# Design review: a minibinder against the Gracilibacillus YlxP-like protein

The target is the YlxP-like protein from Gracilibacillus, or possibly one domain of it.

Target sequence: MVVYAEVELLLYEPYSLKDKRSILSRLKNQLHKQLNVAVSEIDFQDIWQRSRLAIVTVSSSKDISEKIIQQAIDLIDSFLEVERTITNVEVR

Starting binder sequence: SMILKEELQDIKEDLIYKFENDVEEALEETEGWSKEEKKKVLEKVVEEHVEAAELVLEFFAKKNPEMKEDAEELLEELKEIFKERAKEAV

Co-folded model of the target and the binder:
């Protein structure tokens, strides 16, 4: 079971594109530390204040995958340097 | 662009990392099973991770159409990597 989420983020006051990438790297590391997800930036790579992340889970059941995706969203919401603006979830 | 090529490399590494974690989990869950049974389970893991890679790279290419050929090439590379690593794991 593959569950895919797109999460659009607003980043608060990054100093540079490099600073944006450092912020996202720390968020990605926290996601990997706590959850079994793949996380990739798929849009806005050259925009300091925006990001669109793809978060993917693969598991044996839909309920497990949906819980993992919700936990990833909750972790993102707890990360002070970003604000989640748009979230779309697809089950494939 | 160099930025987008670096992003594709990051996507590749992240998908491989998740795949290897799931292979390890599948091997733990099938401890004591026959080699043939383990192969069948890992083929399923490969199939599912190819689907996940297709999704991620499809959406990346939609947002970055100049990278479409690079994304397609990476997908084919990941298919071979997943198959090879699943064979090595059994």
């Amino acid at each position: 079971m593959v569950v895919y989420a797109e999460v659009e983020l607003l980043l608060y006051e990054p100093y540079s594109l490099k600073d944006k990438r450092s912020i996202l790297s720390r968020l990605k590391n926290q996601l990997h530390k706590q959850l079994n997800v793949a996380v990739s930036e798929i849009d806005f790579q050259d925009i300091w204040q925006r990001s669109r992340l793809a978060i993917v889970t693969v598991s044996s059941s839909k309920d497990i995958s949906e819980k993992i995706i919700q936990q990833a969203i909750d972790l993102i919401d707890s990360f002070l340097e970003v604000e989640r603006t748009i979230t779309n979830v697809e089950v494939r | 662009s160099m930025i987008l090529k670096e992003e594709l490399q990051d996507i590749k590494e992240d998908l491989i990392y998740k795949f290897e974690n799931d292979v390890e989990e599948a091997l733990e869950e099938t401890e004591g099973w026959s080699k043939e049974e383990k192969k069948k389970v890992l083929e399923k893991v490969v199939e599912e991770h190819v689907e996940a890679a297709e999704l991620v790279l499809e959406f990346f290419a939609k947002k970055n159409p100049e990278m479409k050929e690079d994304a397609e090439e990476l997908l084919e590379e990941l298919k071979e990597i997943f198959k090879e690593r699943a064979k090595e794991a059994v």

All structures and affinity changes described here are computed from modelled complexes, not measured.

## Step 1: D14E

Binder D14, in helix 1, hydrogen-bonds to target H32 and the V39 backbone while resting against A38 and V39. Lengthening it to glutamate is expected to enhance affinity greatly.

E14 keeps those interactions and adds a salt bridge to target K28, although binder I11 and K18 give up some contacts. The extra methylene probably brings the carboxylate within reach of the lysine. D14E is carried forward.

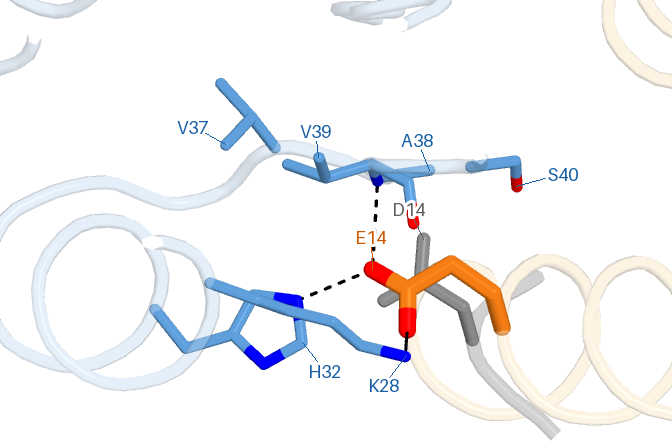
D14E beside target K28, H32, A38 and V39, with the old side chain gray, the new one orange and target residues blue. In every panel, a dashed line is a polar contact in that particular model; a bond that most other predictions lack is treated as absent in the text.

## Step 2: L55W and K63D

In helix 2, binder L55 touches target V2, Y4 and R92. Binder K63 pairs with target E6 and lies against D43 and the like-charged R52. With tryptophan and aspartate in their places, predicted affinity is far lower.

The complex cannot be modelled reliably. Tryptophan may be too bulky, or aspartate may repel target E6 and D43, but the effects cannot be separated. Neither mutation is kept.

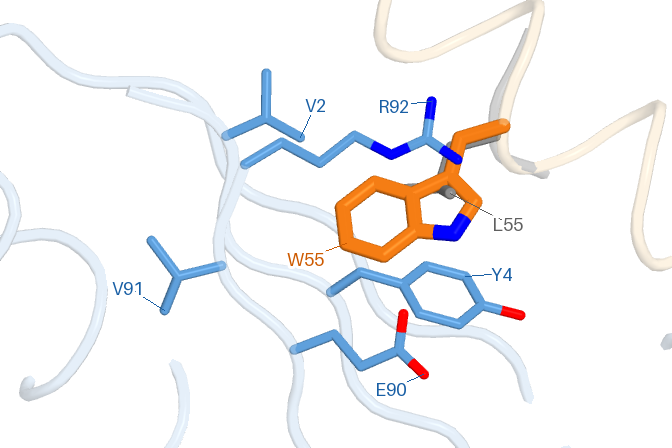
L55W with target V2, Y4, E90 and R92.

## Step 3: K63Y

Tyrosine now replaces binder K63, removing both the salt bridge to target E6 and the positive charge beside R52. Predicted affinity is higher, and this variant becomes the running best.

Y63 hydrogen-bonds to target E6 and fits against E6, I42, D43 and R52. A neutral ring with a polar tip plausibly suits this patch of mixed charge, covering surface while still engaging the acid.

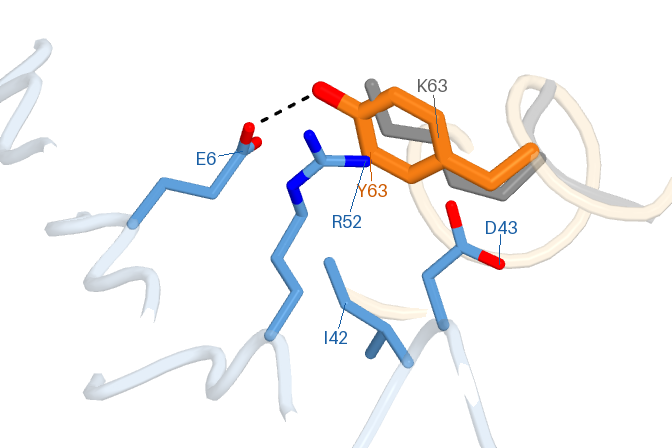
K63Y among target E6, I42, D43 and R52.

## Step 4: A52G and E58I

Binder A52, which touches target V2, becomes glycine, and binder E58, which forms a salt bridge with target R92, becomes isoleucine. The pair is expected to reduce affinity sharply and is dropped.

No dependable binding arrangement emerges. Glycine may loosen helix 2, and isoleucine cannot pair with a charge, so either could contribute.

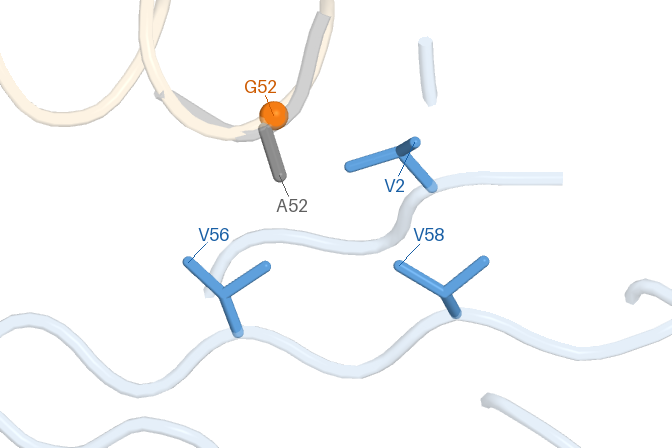
A52G, overlaid on the earlier design's pose, near target V2, V56 and V58.

## Step 5: I11Y

Binder I11, in helix 1, only grazes target S40, E41 and I42. Tyrosine here gives much lower predicted affinity, so I11 stays.

Y11 sits against target S40 and I42, and binder V56 gains contact with target Y4 and V56, but binder E14 loses target A38. The large ring may shift how helix 1 sits, though the contacts do not explain so large a loss.

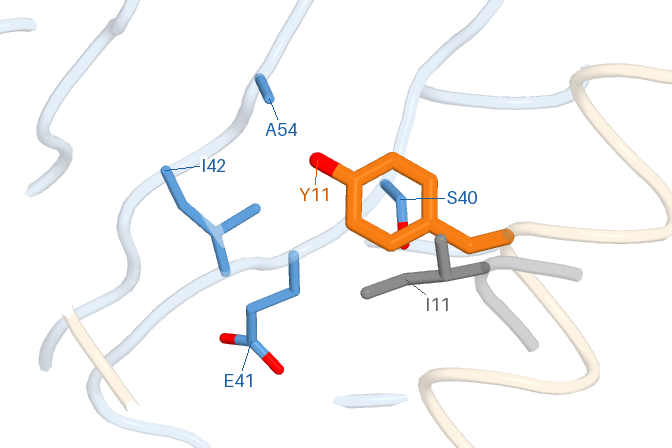
I11Y facing target S40, E41, I42 and A54.

## Step 6: E7H and E14Y

Binder E7 touches target Q45 near the like-charged E41, while binder E14 engages target K28, H32, A38 and V39. Changing them to histidine and tyrosine puts predicted affinity far below the running best, and both mutations are discarded.

The binder's placement is too uncertain to read contacts from. Given step 1, losing the E14 carboxylate is a plausible cause, but H7 cannot be excluded.

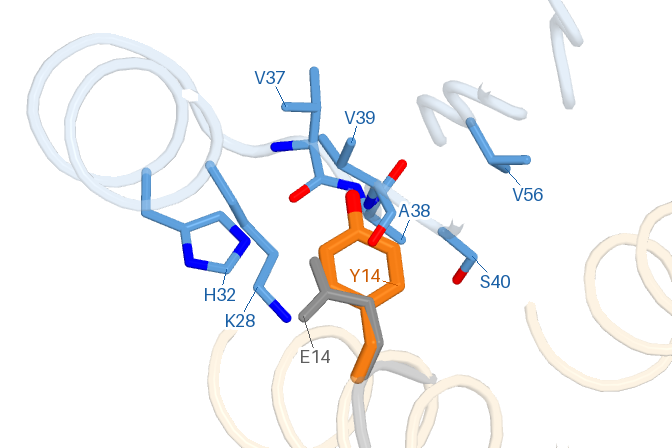
E14Y, superimposed on the earlier design's pose, with target K28, H32, A38 and V39.

## Step 7: Y63I

Isoleucine replaces binder Y63, which hydrogen-bonds to target E6 and also covers I42, D43 and R52. The mutation is expected to reduce affinity substantially, so tyrosine remains.

I63 retains target I42 and D43 but reaches neither E6 nor R52. A short, branched, wholly nonpolar side chain is probably a poor match for these charged surroundings.

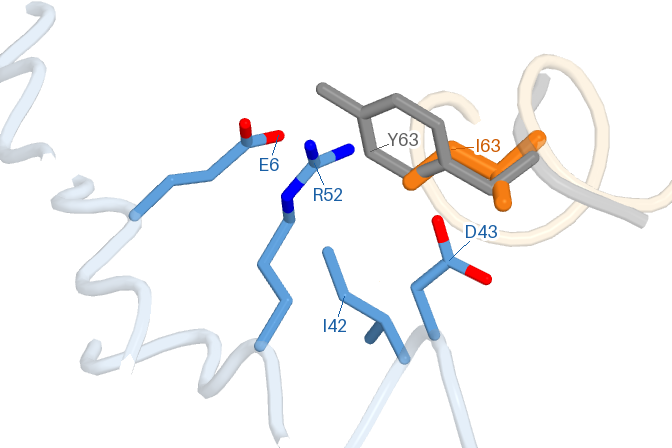
Y63I beside target E6, I42, D43 and R52.

## Step 8: K18L

Binder K18, in helix 1, hydrogen-bonds to target N36 and lies across V37, A38, T57 and V58. Leucine is expected to enhance affinity, and it joins the running best.

L18 nestles against target N36, V37, A38 and V56. Binder N21 now hydrogen-bonds to target N36, and binder E14 and V56 gain packing with target K28 and Y4, respectively. Leucine likely covers this largely nonpolar patch without the cost of burying a charge.

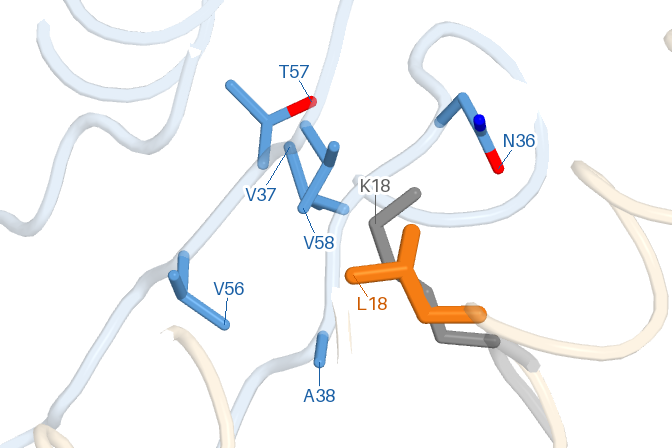
K18L against target N36, V37, A38, V56, T57 and V58.

## Step 9: E51V

Binder E51, in helix 2, makes only marginal contact with target V2. Substituting valine leaves predicted affinity essentially unchanged.

V51 does rest on target V2, but this contact may be too peripheral to matter. The running best keeps E51.

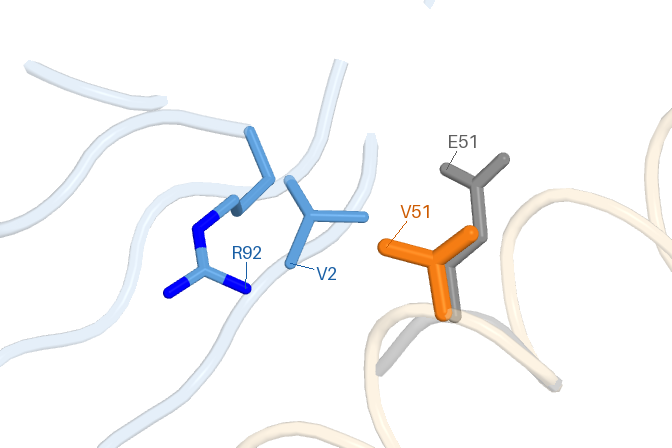
E51V near target V2 and R92.

## Step 10: E7A and F59G

Binder E7 touches target E41 and Q45, hydrogen-bonding to the E41 backbone despite their like charges. Binder F59 leans on target Y4 and E90. When they are trimmed to alanine and glycine, predicted affinity is higher, and both mutations are carried forward.

A7 still meets target Q45, while G59 scarcely reaches the target. Binder K62 gains a salt bridge to target E6, binder A52 moves from target V2 to V56, and binder E14 loses its packing against target K28. Relief of charge repulsion or a closer seating of helix 2 could explain the gain, but this step isolates neither mutation.

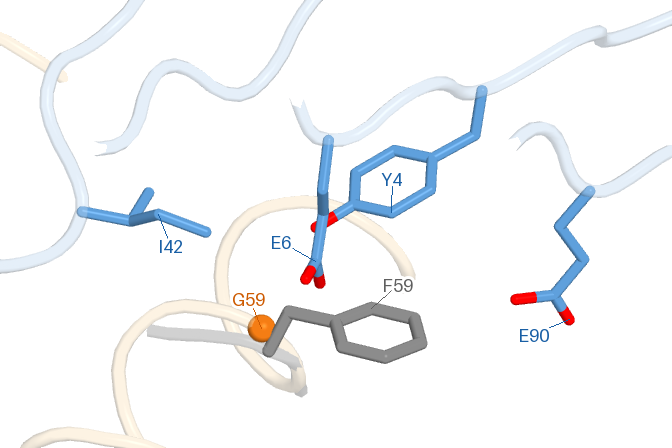
F59G with target Y4, E6, I42 and E90.

## Step 11: E48Q

Binder E48, in helix 2, hydrogen-bonds to the backbone of target M1 and touches target V58. Its neutral counterpart, glutamine, is expected to leave affinity about the same and is not adopted.

Q48 keeps the V58 contact without the hydrogen bond, suggesting that this bond to the target's terminus contributes little.

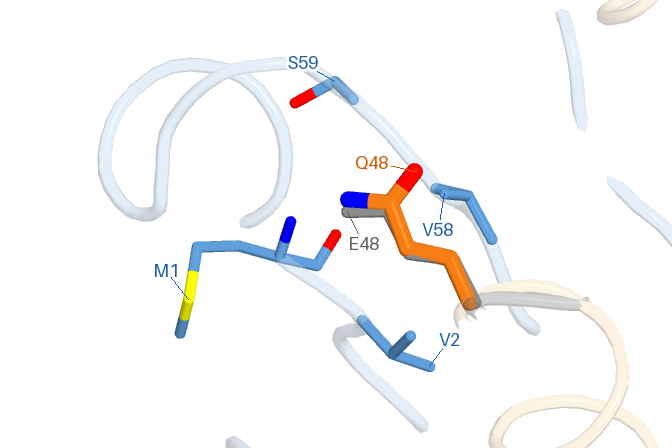
E48Q beside target M1, V2, V58 and S59.

## Step 12: I11Y and Y63K

Binder I11, which skims target S40, E41 and I42, again becomes tyrosine. Binder Y63, set among target E6, I42, D43 and R52, reverts to lysine. Predicted affinity is much lower, and the running best stands.

Y11 contacts target S40, E41 and I42 and hydrogen-bonds to Q45 and the E41 backbone. K63 loses target E6 and I42 and puts its charge near R52, while binder A7, V56 and E58 also lose contacts. Step 5 makes Y11 the stronger suspect, despite its new hydrogen bonds.

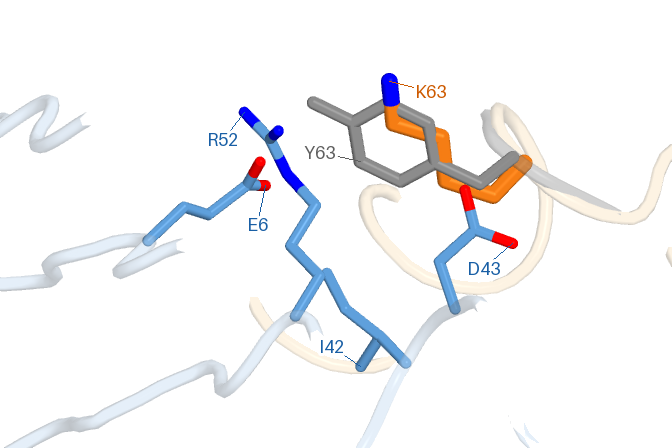
Y63K among target E6, I42, D43 and R52.

## Step 13: K62L

Leucine replaces binder K62, the helix 2 salt-bridge partner of target E6. Predicted affinity holds roughly steady, and K62 is retained.

L62 has no consistent target contact, and the bridge from binder E58 to target R92 also disappears. Both ion pairs appear dispensable, perhaps because water competes well for exposed charges.

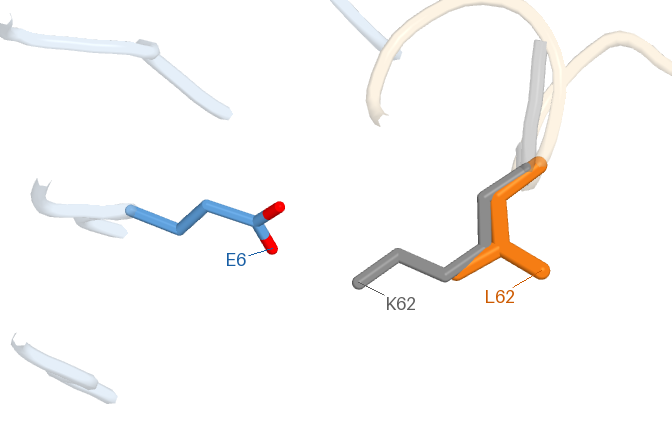
K62L near target E6.

## Step 14: F60M

Binder F60, in helix 2, rests on target I42. Exchanging it for methionine makes no appreciable difference to predicted affinity, so F60 stays.

M60 covers the same residue, although binder E58 again loses its bridge to target R92. Nonpolar contact with I42 seems sufficient, with no need for a ring.

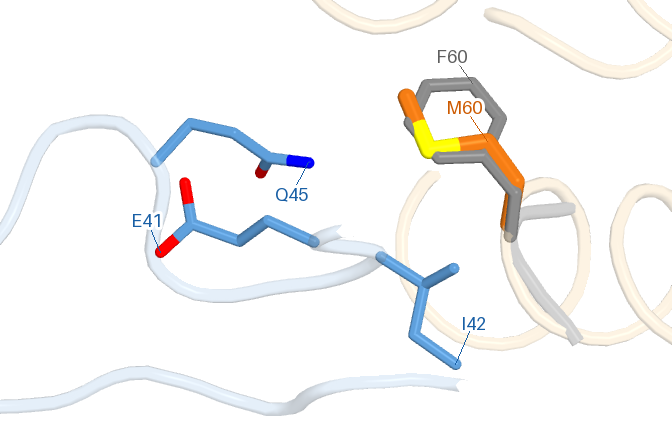
F60M with target E41, I42 and Q45.

## Step 15: L55P

Binder L55, lying against target Y4 and R92, becomes proline. Affinity is expected to remain similar, and the mutation is not kept.

P55 preserves both contacts and adds a hydrogen bond from its backbone to target Y4. Binder A52 regains target V2, while binder E48 and E51 lose target M1 and V2, respectively. These changes may offset each other, though proline usually strains a helix and deserves caution.

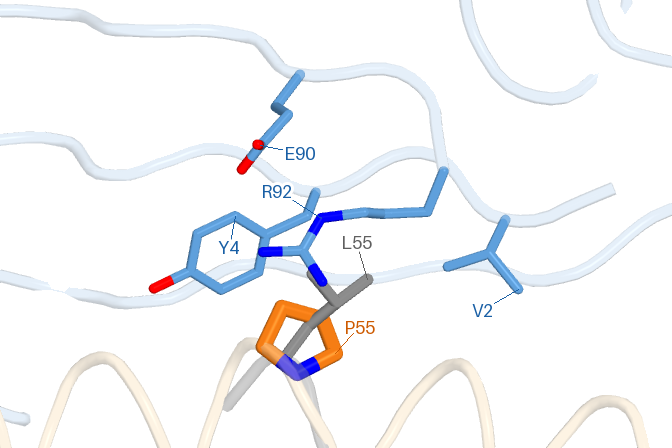
L55P beside target V2, Y4, E90 and R92.

## Step 16: E48Y

Tyrosine takes the place of binder E48, which contacts target V58 and the M1 backbone. Predicted affinity is on a par with the running best, which keeps glutamate.

Y48 touches target V58, but the M1 hydrogen bond and binder E58's salt bridge are absent. Together with step 11, this suggests that position 48 tolerates changes in both charge and size.

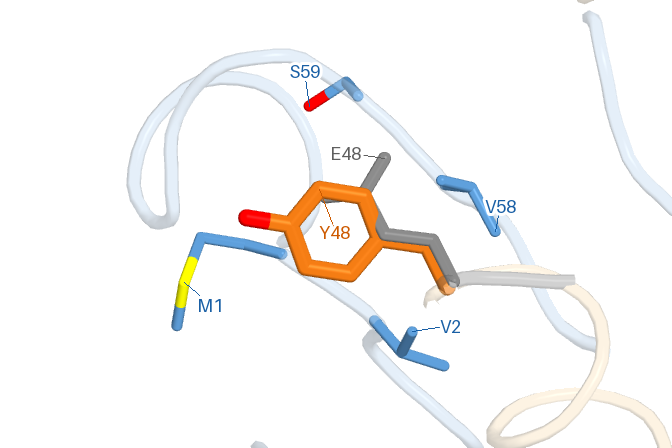
E48Y near target M1, V2, V58 and S59.

## Step 17: D22Q and E51V

Binder D22, in helix 1, hydrogen-bonds to target N36, and binder E51 now touches target V2 and R92. Glutamine and valine together are expected to have little effect on affinity, and neither is adopted.

Q22 bonds to the target V58 backbone instead, and V51 keeps the same neighbours. Binder E14 gains packing with target K28 as binder E58 loses its bridge. The exchanged interactions may be of similar worth.

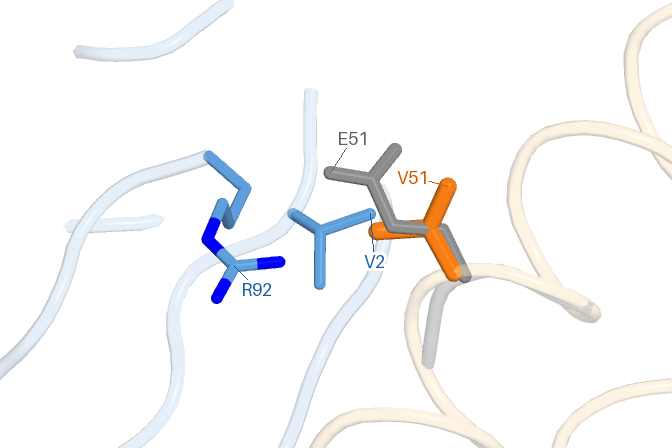
E51V alongside target V2 and R92.

## Step 18: A7E and K62R

Binder A7, touching target Q45, returns to glutamate, and binder K62, paired with target E6, becomes arginine. Predicted affinity hardly moves, so A7 and K62 remain.

R62 preserves the salt bridge. E7 contacts target Q45 and the like-charged E41, and binder L4 also reaches Q45. Tolerance of this glutamate hints that F59G drives the gain in step 10, although R62 could be masking a penalty.

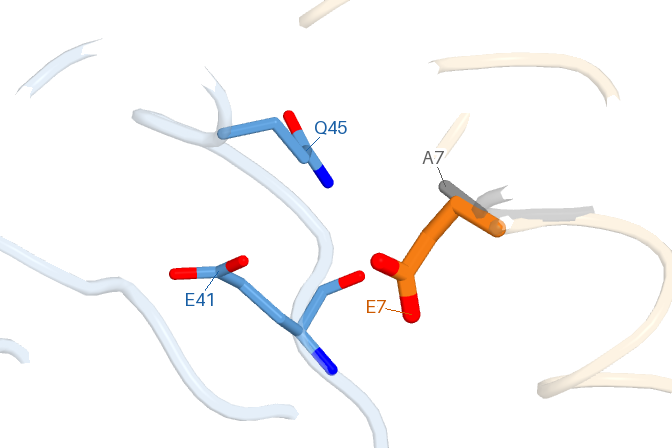
A7E facing target E41 and Q45.

## Step 19: Y63K

Binder Y63, hydrogen-bonded to target E6 and touching I42, D43 and R52, reverts to lysine with no accompanying mutation. Predicted affinity is about unchanged, and tyrosine is kept.

K63 touches target D43 and the like-charged R52, and the salt bridges of binder E58 and K62 are lost. The contacts do not explain why this costs so little; tyrosine's advantage in step 3 may depend on the surrounding sequence. The result also points to I11Y as the main liability in step 12.

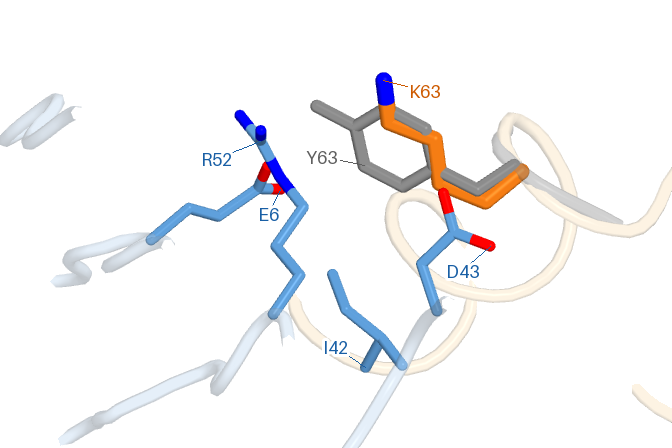
Y63K with target E6, I42, D43 and R52.

## The best design

The design from step 10 ranks highest overall. It carries E7A, D14E, K18L, F59G and K63Y, its interface is modelled with confidence, and its predicted affinity is far higher than that of the starting binder.

Final binder sequence: SMILKEALQDIKEELIYLFENDVEEALEETEGWSKEEKKKVLEKVVEEHVEAAELVLEGFAKYNPEMKEDAEELLEELKEIFKERAKEAV

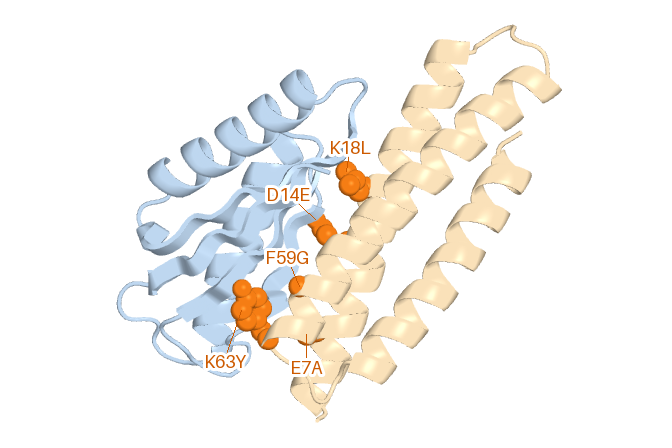
The final complex, with the target pale blue, the binder pale orange and side chains that differ from the start as orange spheres.

## What this target wants from a binder

The predictions favor two helices laid across the target's strands, with the clearest preferences in helix 1. Binder position 14 does best with glutamate, long enough to reach target K28 while bonding to H32 and the V39 backbone. Position 18 favors nonpolar leucine over lysine against target V37, A38 and V56.

In helix 2, position 63 favors a long side chain with a polar end near target E6, D43 and R52: tyrosine, or equally lysine in the final sequence. Either phenylalanine or methionine at binder position 60 can cover target I42. Small residues at binder positions 7 and 59 are favored as a pair, while positions 22, 48, 51 and 62 accept the substitutions tried without gain.

The predictions argue against tyrosine at binder position 11, even when it adds contacts, and against isoleucine at 63. They also disfavor L55W with K63D, A52G with E58I, and E7H with E14Y, although the responsible mutation in each pair remains unresolved.